# Side-chain swaps in a minibinder against FLOWERING LOCUS T

The target is Protein FLOWERING LOCUS T from commelinids.

Target sequence: MLRSRDPLIIGRIVGDVVDYFDASARLRVSYGNREITVGSELRPSQVANQPTVRITGRAGSLYTLVMVDPDVPGPSDPSEREYLHWFVTDIPEGGDVGHGTEVVAYEKPQPTAGIHRLAFVVFRQAAREAIYAPGWRSNFITRDMAECYNLGAPVAAAYFNCQRESSCGGRRWQG

Starting binder sequence: QKEKLIKQFKKELKKFKDLLKMAKEIVDPKSKNYDPELKPQFKQNIPLLKRRIKRIEKEIKKQ

Predicted starting complex, target first:
Amino acid sequence: MLRSRDPLIIGRIVGDVVDYFDASARLRVSYGNREITVGSELRPSQVANQPTVRITGRAGSLYTLVMVDPDVPGPSDPSEREYLHWFVTDIPEGGDVGHGTEVVAYEKPQPTAGIHRLAFVVFRQAAREAIYAPGWRSNFITRDMAECYNLGAPVAAAYFNCQRESSCGGRRWQG
Amino acid sequence: QKEKLIKQFKKELKKFKDLLKMAKEIVDPKSKNYDPELKPQFKQNIPLLKRRIKRIEKEIKKQ
């Protein structure tokens, strides 16, 4: 009953990206001065630059963050699920994501069809480890990454919705 | 529809199989493509590539 009201379950981040988990850390994601509300909509122009991210949880811990889009190239046929937008490791508890090690650089969302979910998933690391970038962004699978690097279940997640902006990008509208 | 999806999965399968072959060569000291500076990255990539290949093969089999 309580699980059915969880925005992560309603938004199917639980299911499409991760299995059910009991949150044990707090994830705060802010674009500019605006902390995201889980499941809210943000325009591509609002998320063009990487956000500030803070993770509070077990003191002294290090965290791994991934940002993925499970709705690529579009939500009705997500044949390239998931697209890896950002991958940061060794994020200290209570510190900003900028103190971590960026494994895959932030790539702004640019949805072309439909409404895309942009999910942030956080894992607690057992120790500082050398994690190297995969050589691909599309067809990334968060579950496989977590298993192969022994990261366990997620400790926090959030997401926002994003779709192509209504402004015409110029020449396409003129035909 | 299903034909387009299968064709796309087969393209992805070839891509990941080629990447796995390259990764195995890079990490193998007996290979002429061995590269000890790249070995740690490609060694980590091998299990991810193997799992991705299995998932794609499973999706093709469902069709």
């Amino acid at each position: 009953m309580l699980r059915s009201r969880d925005p992560l379950i309603i938004g199917r981040i639980v299911g499409d990206v991760v299995d059910y988990f009991d949150a044990s850390a707090r994830l705060r994601v802010s674009y500019g001065n605006r902390e995201i509300t889980v499941g809210s909509e943000l325009r591509p122009s609002q998320v063009a630059n990487q956000p500030t991210v803070r993770i509070t949880g077990r003191a002294g811990s290090l965290y791994t963050l991934v940002m993925v889009d499970p709705d690529v190239p579009g939500p009705s046929d997500p044949s390239e699920r998931e697209y890896l937008h950002w991958f940061v490791t060794d994020i200290p508890e209570g510190g900003d994501v900028g103190h971590g090690t960026e494994v895959v650089a932030y790539e702004k969302p640019q949805p072309t069809a439909g409404i895309h979910r942009l999910a942030f998933v956080v894992f607690r690391q057992a120790a500082r480890e050398a994690i190297y970038a995969p050589g691909w962004r599309s067809n990334f699978i968060t579950r496989d990454m977590a298993e192969c690097y022994n990261l366990g279940a997620p400790v926090a997640a959030a997401y926002f919705n994003c779709q192509r902006e209504s402004s015409c990008g110029g020449r396409r509208w003129q035909g | 529809q299903k034909e387009k999806l299968i064709k796309q999965f087969k393209k992805e399968l070839k891509k990941f199989k080629d990447l796995l072959k390259m990764a195995k060569e890079i990490v193998d000291p007996k290979s002429k493509n061995y590269d000890p500076e790249l070995k740690p990255q490609f060694k980590q990539n091998i299990p991810l590539l193997k799992r991705r290949i299995k998932r794609i093969e499973k999706e093709i089999k469902k069709q």

All structures and binding changes described here are computed predictions, not measurements.

## Round 1: Q44L

Predicted affinity with Q44L is compromised, and the starting design remains the parent, the best design so far. Binder Q44, on helix 2, hydrogen-bonds to the backbone of target A130 and Y132 and rests against target Y132 and Y149. The variant cannot be placed reliably on the target. Leucine has no amide to pair with those backbone groups, which may account for the loss.

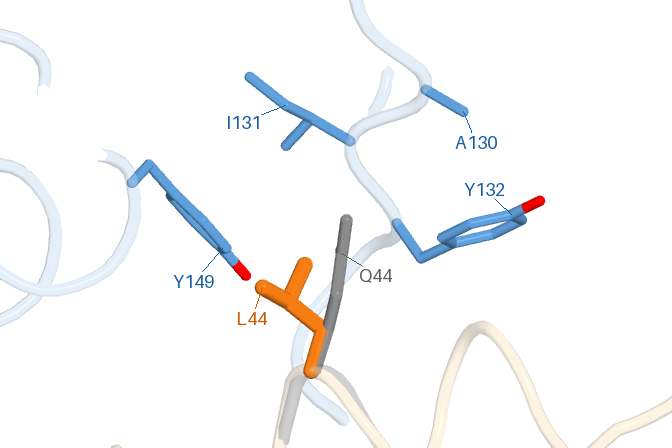
Q44L is overlaid on the parent's pose, with the old side chain in gray, the new one in orange and target A130, I131, Y132 and Y149 in blue. These views use one predicted model apiece and draw its polar contacts as dashes; the description keeps to bonds found in a majority of the models.

## Round 2: F16Y

The binder is modified through F16Y, and its predicted affinity falls. In the parent, F16 on helix 1 lies against target W136 and N139, whereas the variant has no dependable binding geometry. Tyrosine adds only a hydroxyl, suggesting that this site tolerates little extra length or polarity.

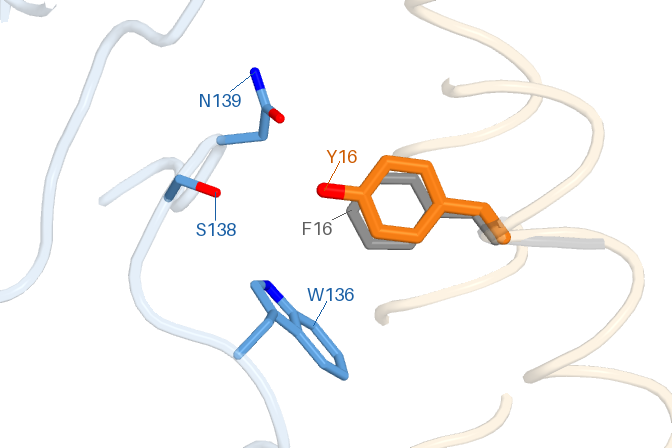
F16Y is overlaid on the parent's pose beside target W136, S138 and N139.

## Round 3: F16N

Introduced into the parent, F16N produces a loss in predicted binding. The modelled complex is too uncertain to assign new contacts. A small polar amide is probably a poor substitute for the broad phenyl surface that meets target W136 and N139.

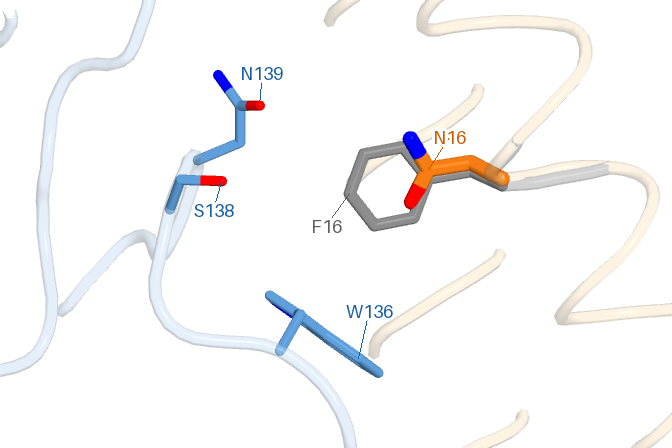
F16N is superimposed on the parent's pose near target W136, S138 and N139.

## Round 4: R52M

Checked in silico, R52M looks about neutral for binding and is not carried forward. Binder R52, on helix 2, hydrogen-bonds to the backbone of target N139 and contacts target I141. Methionine instead leans on target W136 and N139. Elsewhere, binder L5 gains a contact with target S79, and binder E12 a hydrogen bond to target N139. These gains may roughly offset the lost arginine contacts.

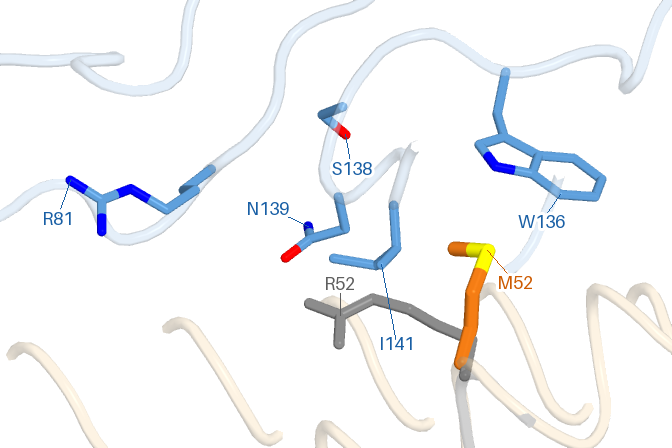
R52M is shown with target R81, W136, S138, N139 and I141.

## Round 5: F16M

The predicted affinity of the F16M variant, set against the parent, comes out behind. No trustworthy pose shows whether methionine keeps the contacts with target W136 and N139. Because methionine is nonpolar but flexible, the result suggests that the flat, rigid shape of binder F16 matters as well as its hydrophobicity.

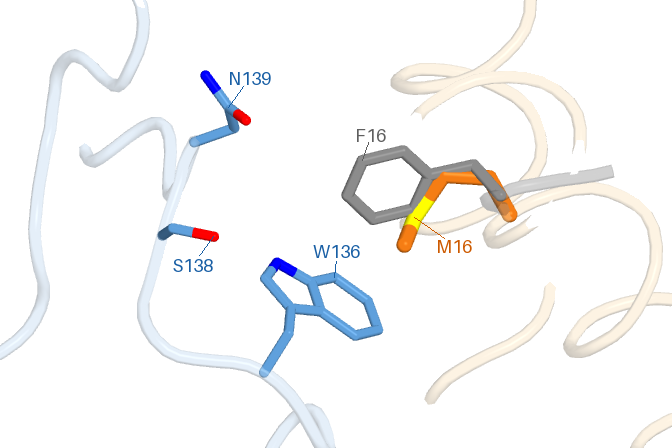
F16M appears beside target W136, S138 and N139.

## Round 6: R51I

Predicted affinity with R51I is greatly improved, and this variant becomes the parent. Binder R51, on helix 2, lies against target D144, E147 and C148 and forms salt bridges with both acids. Isoleucine gives up those bridges but still contacts all three residues of this target helix.

Elsewhere, binder Q44 gains a contact with target I131, and binder N45 gains hydrogen bonds to the backbone of target A133 and G135. Binder R52 loses its bond to the target N139 backbone. Exposed salt bridges often contribute little because water competes for the charges, and a compact nonpolar side chain may let helix 2 settle more favorably along the target loop.

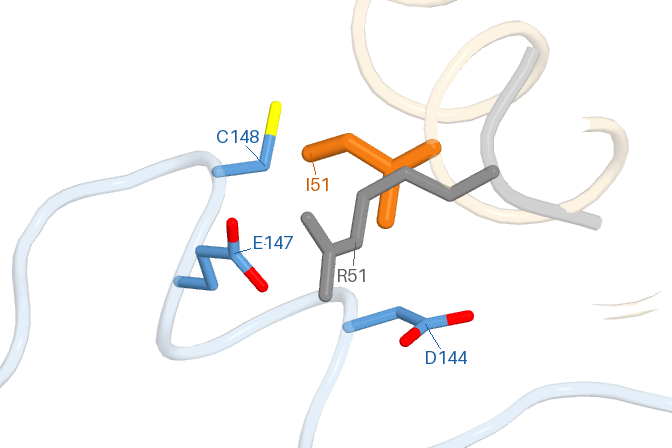
R51I is shown with target D144, E147 and C148.

## Round 7: N45W

With N45W, the binder's predicted affinity falls sharply. In the parent, N45 on helix 2 hydrogen-bonds to the backbone of target A133 and G135 and sits against target P134 and W136. The variant's placement is uncertain. An indole is probably too bulky to lie so close to the loop, and it cannot reproduce the amide's paired donor and acceptor.

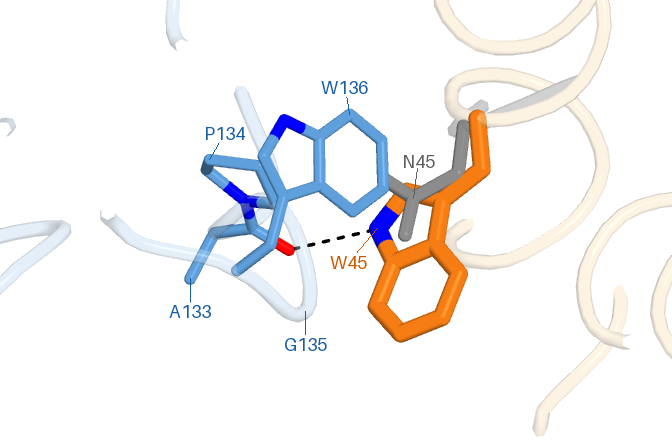
N45W appears alongside target A133, P134, G135 and W136.

## Round 8: F16L

Placed in the parent, F16L produces a large loss in modelled binding. No reliable complex emerges to compare with the parent's contacts at target W136 and N139. Leucine is hydrophobic but shorter and branched, so this result again points to a need for the phenyl ring's shape.

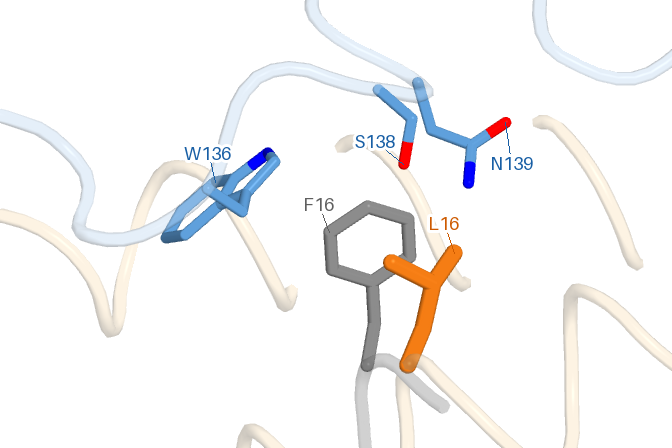
F16L is drawn next to target W136, S138 and N139.

## Round 9: E12Y

Assessed computationally, E12Y looks like a major downgrade in binding. Binder E12, on helix 1, rests against target N139, while the tyrosine's contacts cannot be established. A bulky ring might crowd the loop, or the lost charge might matter, but the parent's modest contact does not explain the size of the drop.

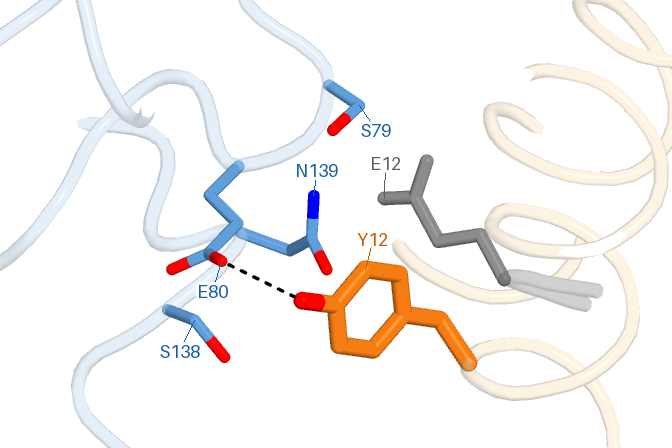
E12Y is shown with target S79, E80, S138 and N139.

## Round 10: N45L

The expected affinity of the N45L variant comes out far behind that of the parent. Its bound arrangement is unresolved. Leucine is close to asparagine in size, but its side chain cannot hydrogen-bond to the backbone of target A133 and G135. This suggests that the position needs polar groups as well as a compact shape.

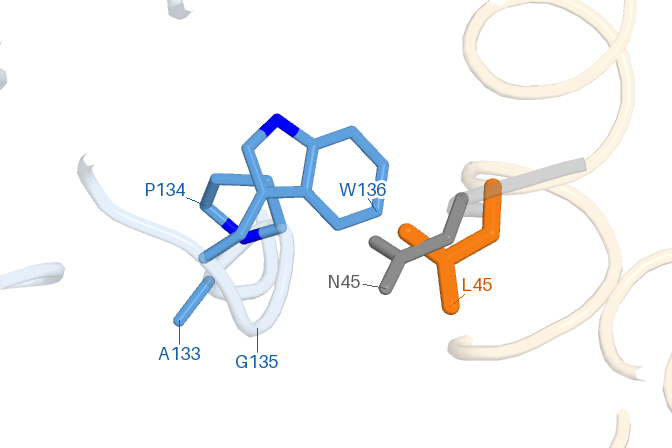
N45L is drawn with target A133, P134, G135 and W136.

## Round 11: L19V

Predicted affinity with L19V is severely compromised. Binder L19, on helix 1, only grazes target W136, and the variant yields no credible docking arrangement. So light a contact does not explain the loss. Valine is shorter and less favorable in helices, so an effect on the binder's own structure is possible.

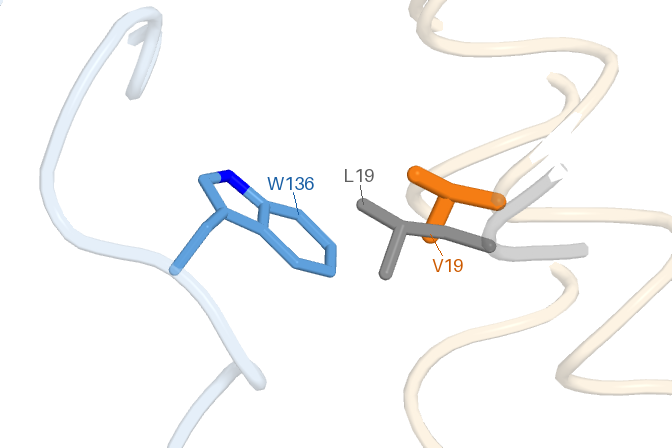
L19V appears near target W136.

## Round 12: Q44W

When the binder is modified through Q44W, its predicted affinity falls steeply. The parent's Q44 bonds to the backbone of target A130 and Y132 while nestling against target I131, Y132 and Y149. The new contacts are uncertain. Neither leucine nor tryptophan serves here despite the aromatic neighbors, which suggests that the slender glutamine and its hydrogen bonds matter more than added nonpolar surface.

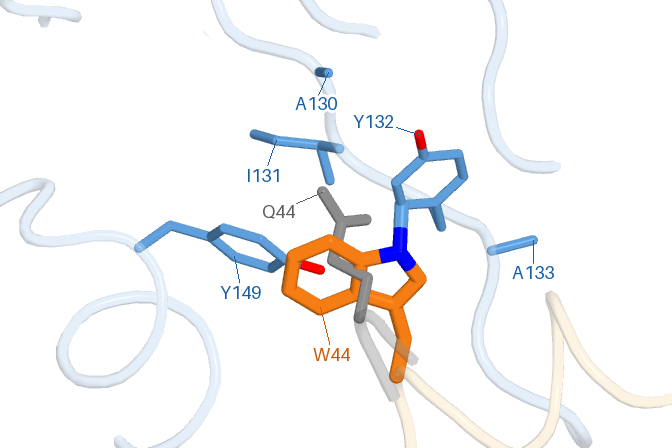
Q44W is shown among target A130, I131, Y132, A133 and Y149.

## Round 13: F16Y

Introduced into the parent that now carries I51, F16Y produces a large loss in predicted binding. Again, no dependable pose replaces the one in which binder F16 meets target W136 and N139. The swap on helix 2 apparently does not make the extra hydroxyl acceptable.

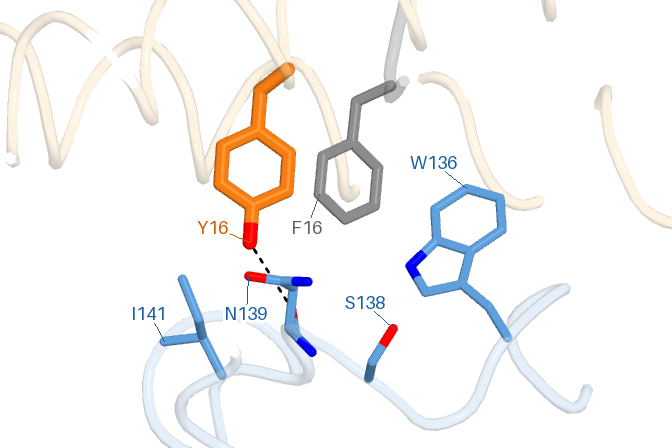
F16Y is drawn with target W136, S138, N139 and I141.

## Round 14: N45Y

Checked in silico, N45Y looks like a severe setback for binding. The variant cannot be positioned with confidence. Tyrosine can form hydrogen bonds, but its hydroxyl lies much farther from the helix than the asparagine amide does, probably too far out to keep the bonds to target A133 and G135.

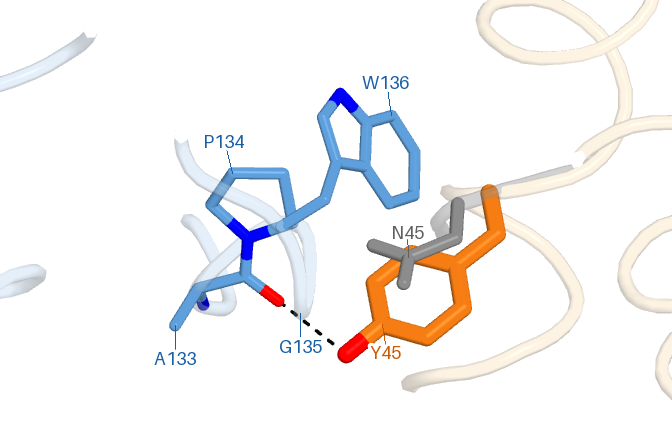
N45Y appears beside target A133, P134, G135 and W136.

## Round 15: K15H

Set against the parent, the K15H variant comes out far behind in computed affinity. Binder K15, on helix 1, hydrogen-bonds to the backbone and side chain of target S138 and also to target N139. The variant's interface is poorly defined. Histidine is shorter and usually uncharged, so it may be unable to reach and engage the same acceptors.

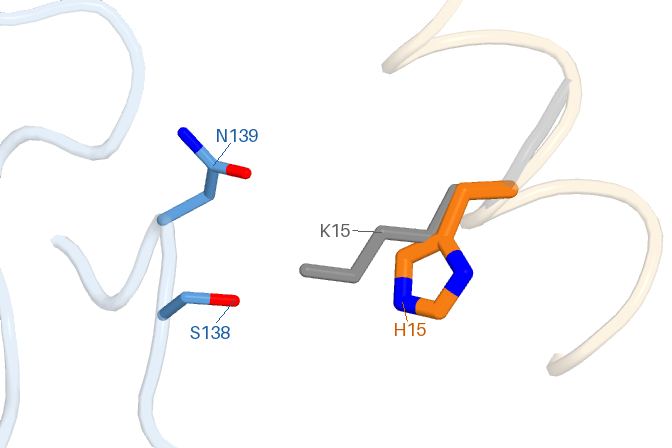
K15H is overlaid on the parent's pose next to target S138 and N139.

## Round 16: I51Y

Predicted affinity with I51Y is strongly compromised, so the parent keeps I51. Tyrosine retains the contacts with target D144 and E147 but loses the one with C148. Binder P47 also loses touch with target C148, and binder R55 loses a salt bridge to target E147. Like arginine, tyrosine may be too long to let the binder and target helices fit snugly.

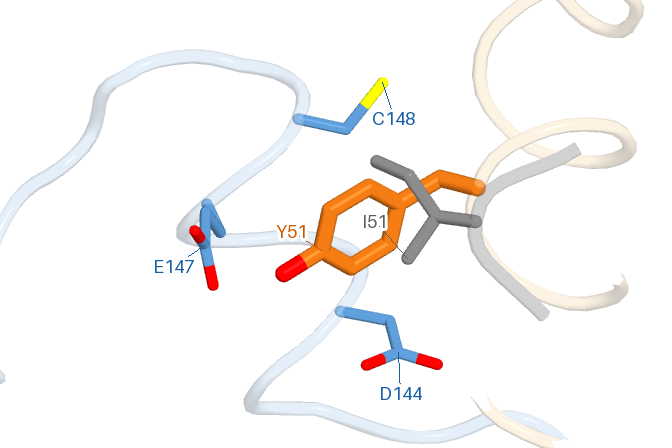
I51Y is shown with target D144, E147 and C148.

## Round 17: F16N

With F16N added to the I51 parent, predicted affinity falls sharply. The complex is uncertain, as it is when this swap is made in the starting design. In both settings, the likely cause is removal of the ring that lies against target W136 and N139.

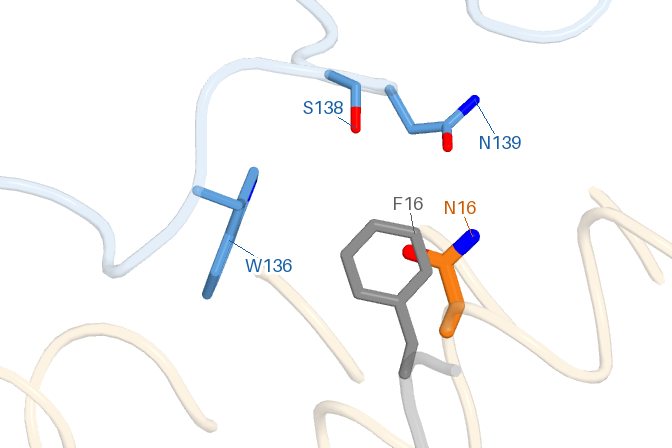
F16N is drawn near target W136, S138 and N139.

## Round 18: R52S

Introduced into the parent, R52S produces a gain in predicted binding and is carried forward with R51I. The parent's R52 contacts only target I141, whereas serine hydrogen-bonds to target D144. Binder R55 picks up a contact with target I141 and gives up its salt bridge to target E147.

A short polar side chain may help by pairing with the acid while leaving room for binder R55. Methionine, about neutral in the starting design, would offer neither benefit. The R55 bridge also disappears with I51Y, with the opposite outcome, so it seems unlikely to be decisive.

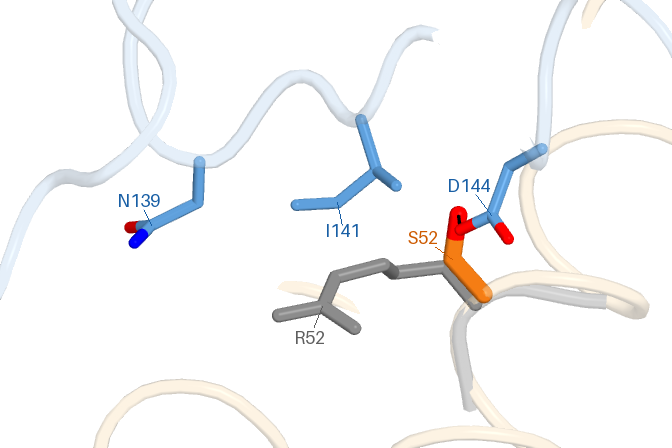
R52S appears with target N139, I141 and D144.

## Round 19: F9Y

Evaluated computationally, F9Y appears to leave binding about the same and is not retained. Neither phenylalanine nor tyrosine at this helix 1 position makes a persistent contact with the target, which probably explains why the added hydroxyl has so little effect.

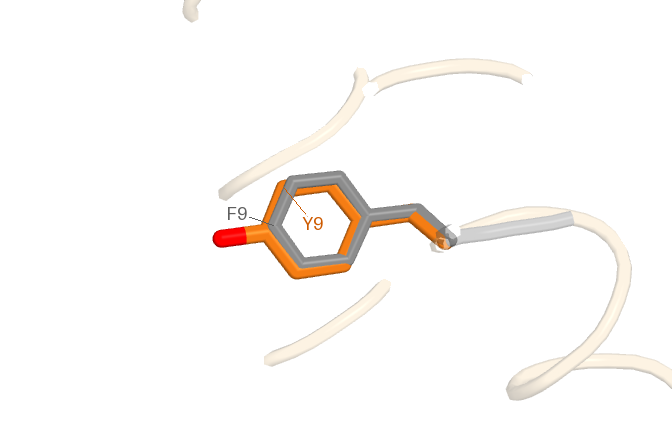
F9Y is shown with no target residue close enough to be drawn.

## Final design

The best design overall carries R51I and R52S. Its predicted binding is far better than that of the starting design, and its interface is modelled with confidence.

Final binder sequence: QKEKLIKQFKKELKKFKDLLKMAKEIVDPKSKNYDPELKPQFKQNIPLLKISIKRIEKEIKKQ

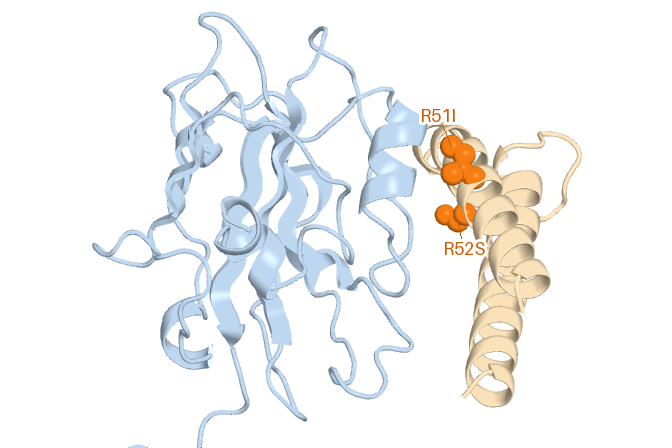
The whole final complex shows the target in pale blue and the binder in pale orange, with the side chains changed by R51I and R52S as orange spheres.

## What the target wants from a binder

The predictions favor a binder that covers target W136 with nonpolar side chains and hydrogen-bonds to the loop around it. Binder F16, L19, L48 and L49 supply that cover, with phenylalanine preferred at position 16 over tyrosine, asparagine, methionine and leucine. The amides of binder Q44 and N45 pair with the backbone between target A130 and G135, and the long binder K15 reaches target S138 and N139. Binder P40 and Q41 also meet target Y132, and binder K4 and Q8 engage the target loop containing D77 and S79, although these positions, like L48 and L49, are untested.

Along the target helix from D144 to C148, the predictions favor compact side chains: nonpolar isoleucine at binder position 51 and polar serine at 52, with binder R55 keeping a salt bridge to target D144. The acidic surface does not appear to need an arginine opposite every charge.

They disfavor hydrophobic or aromatic replacements for binder Q44 and N45, long side chains at position 51, and histidine at 15. They also favor keeping binder E12 and L19 over tyrosine and valine, respectively, so a modest contact is no assurance that a position can be swapped freely.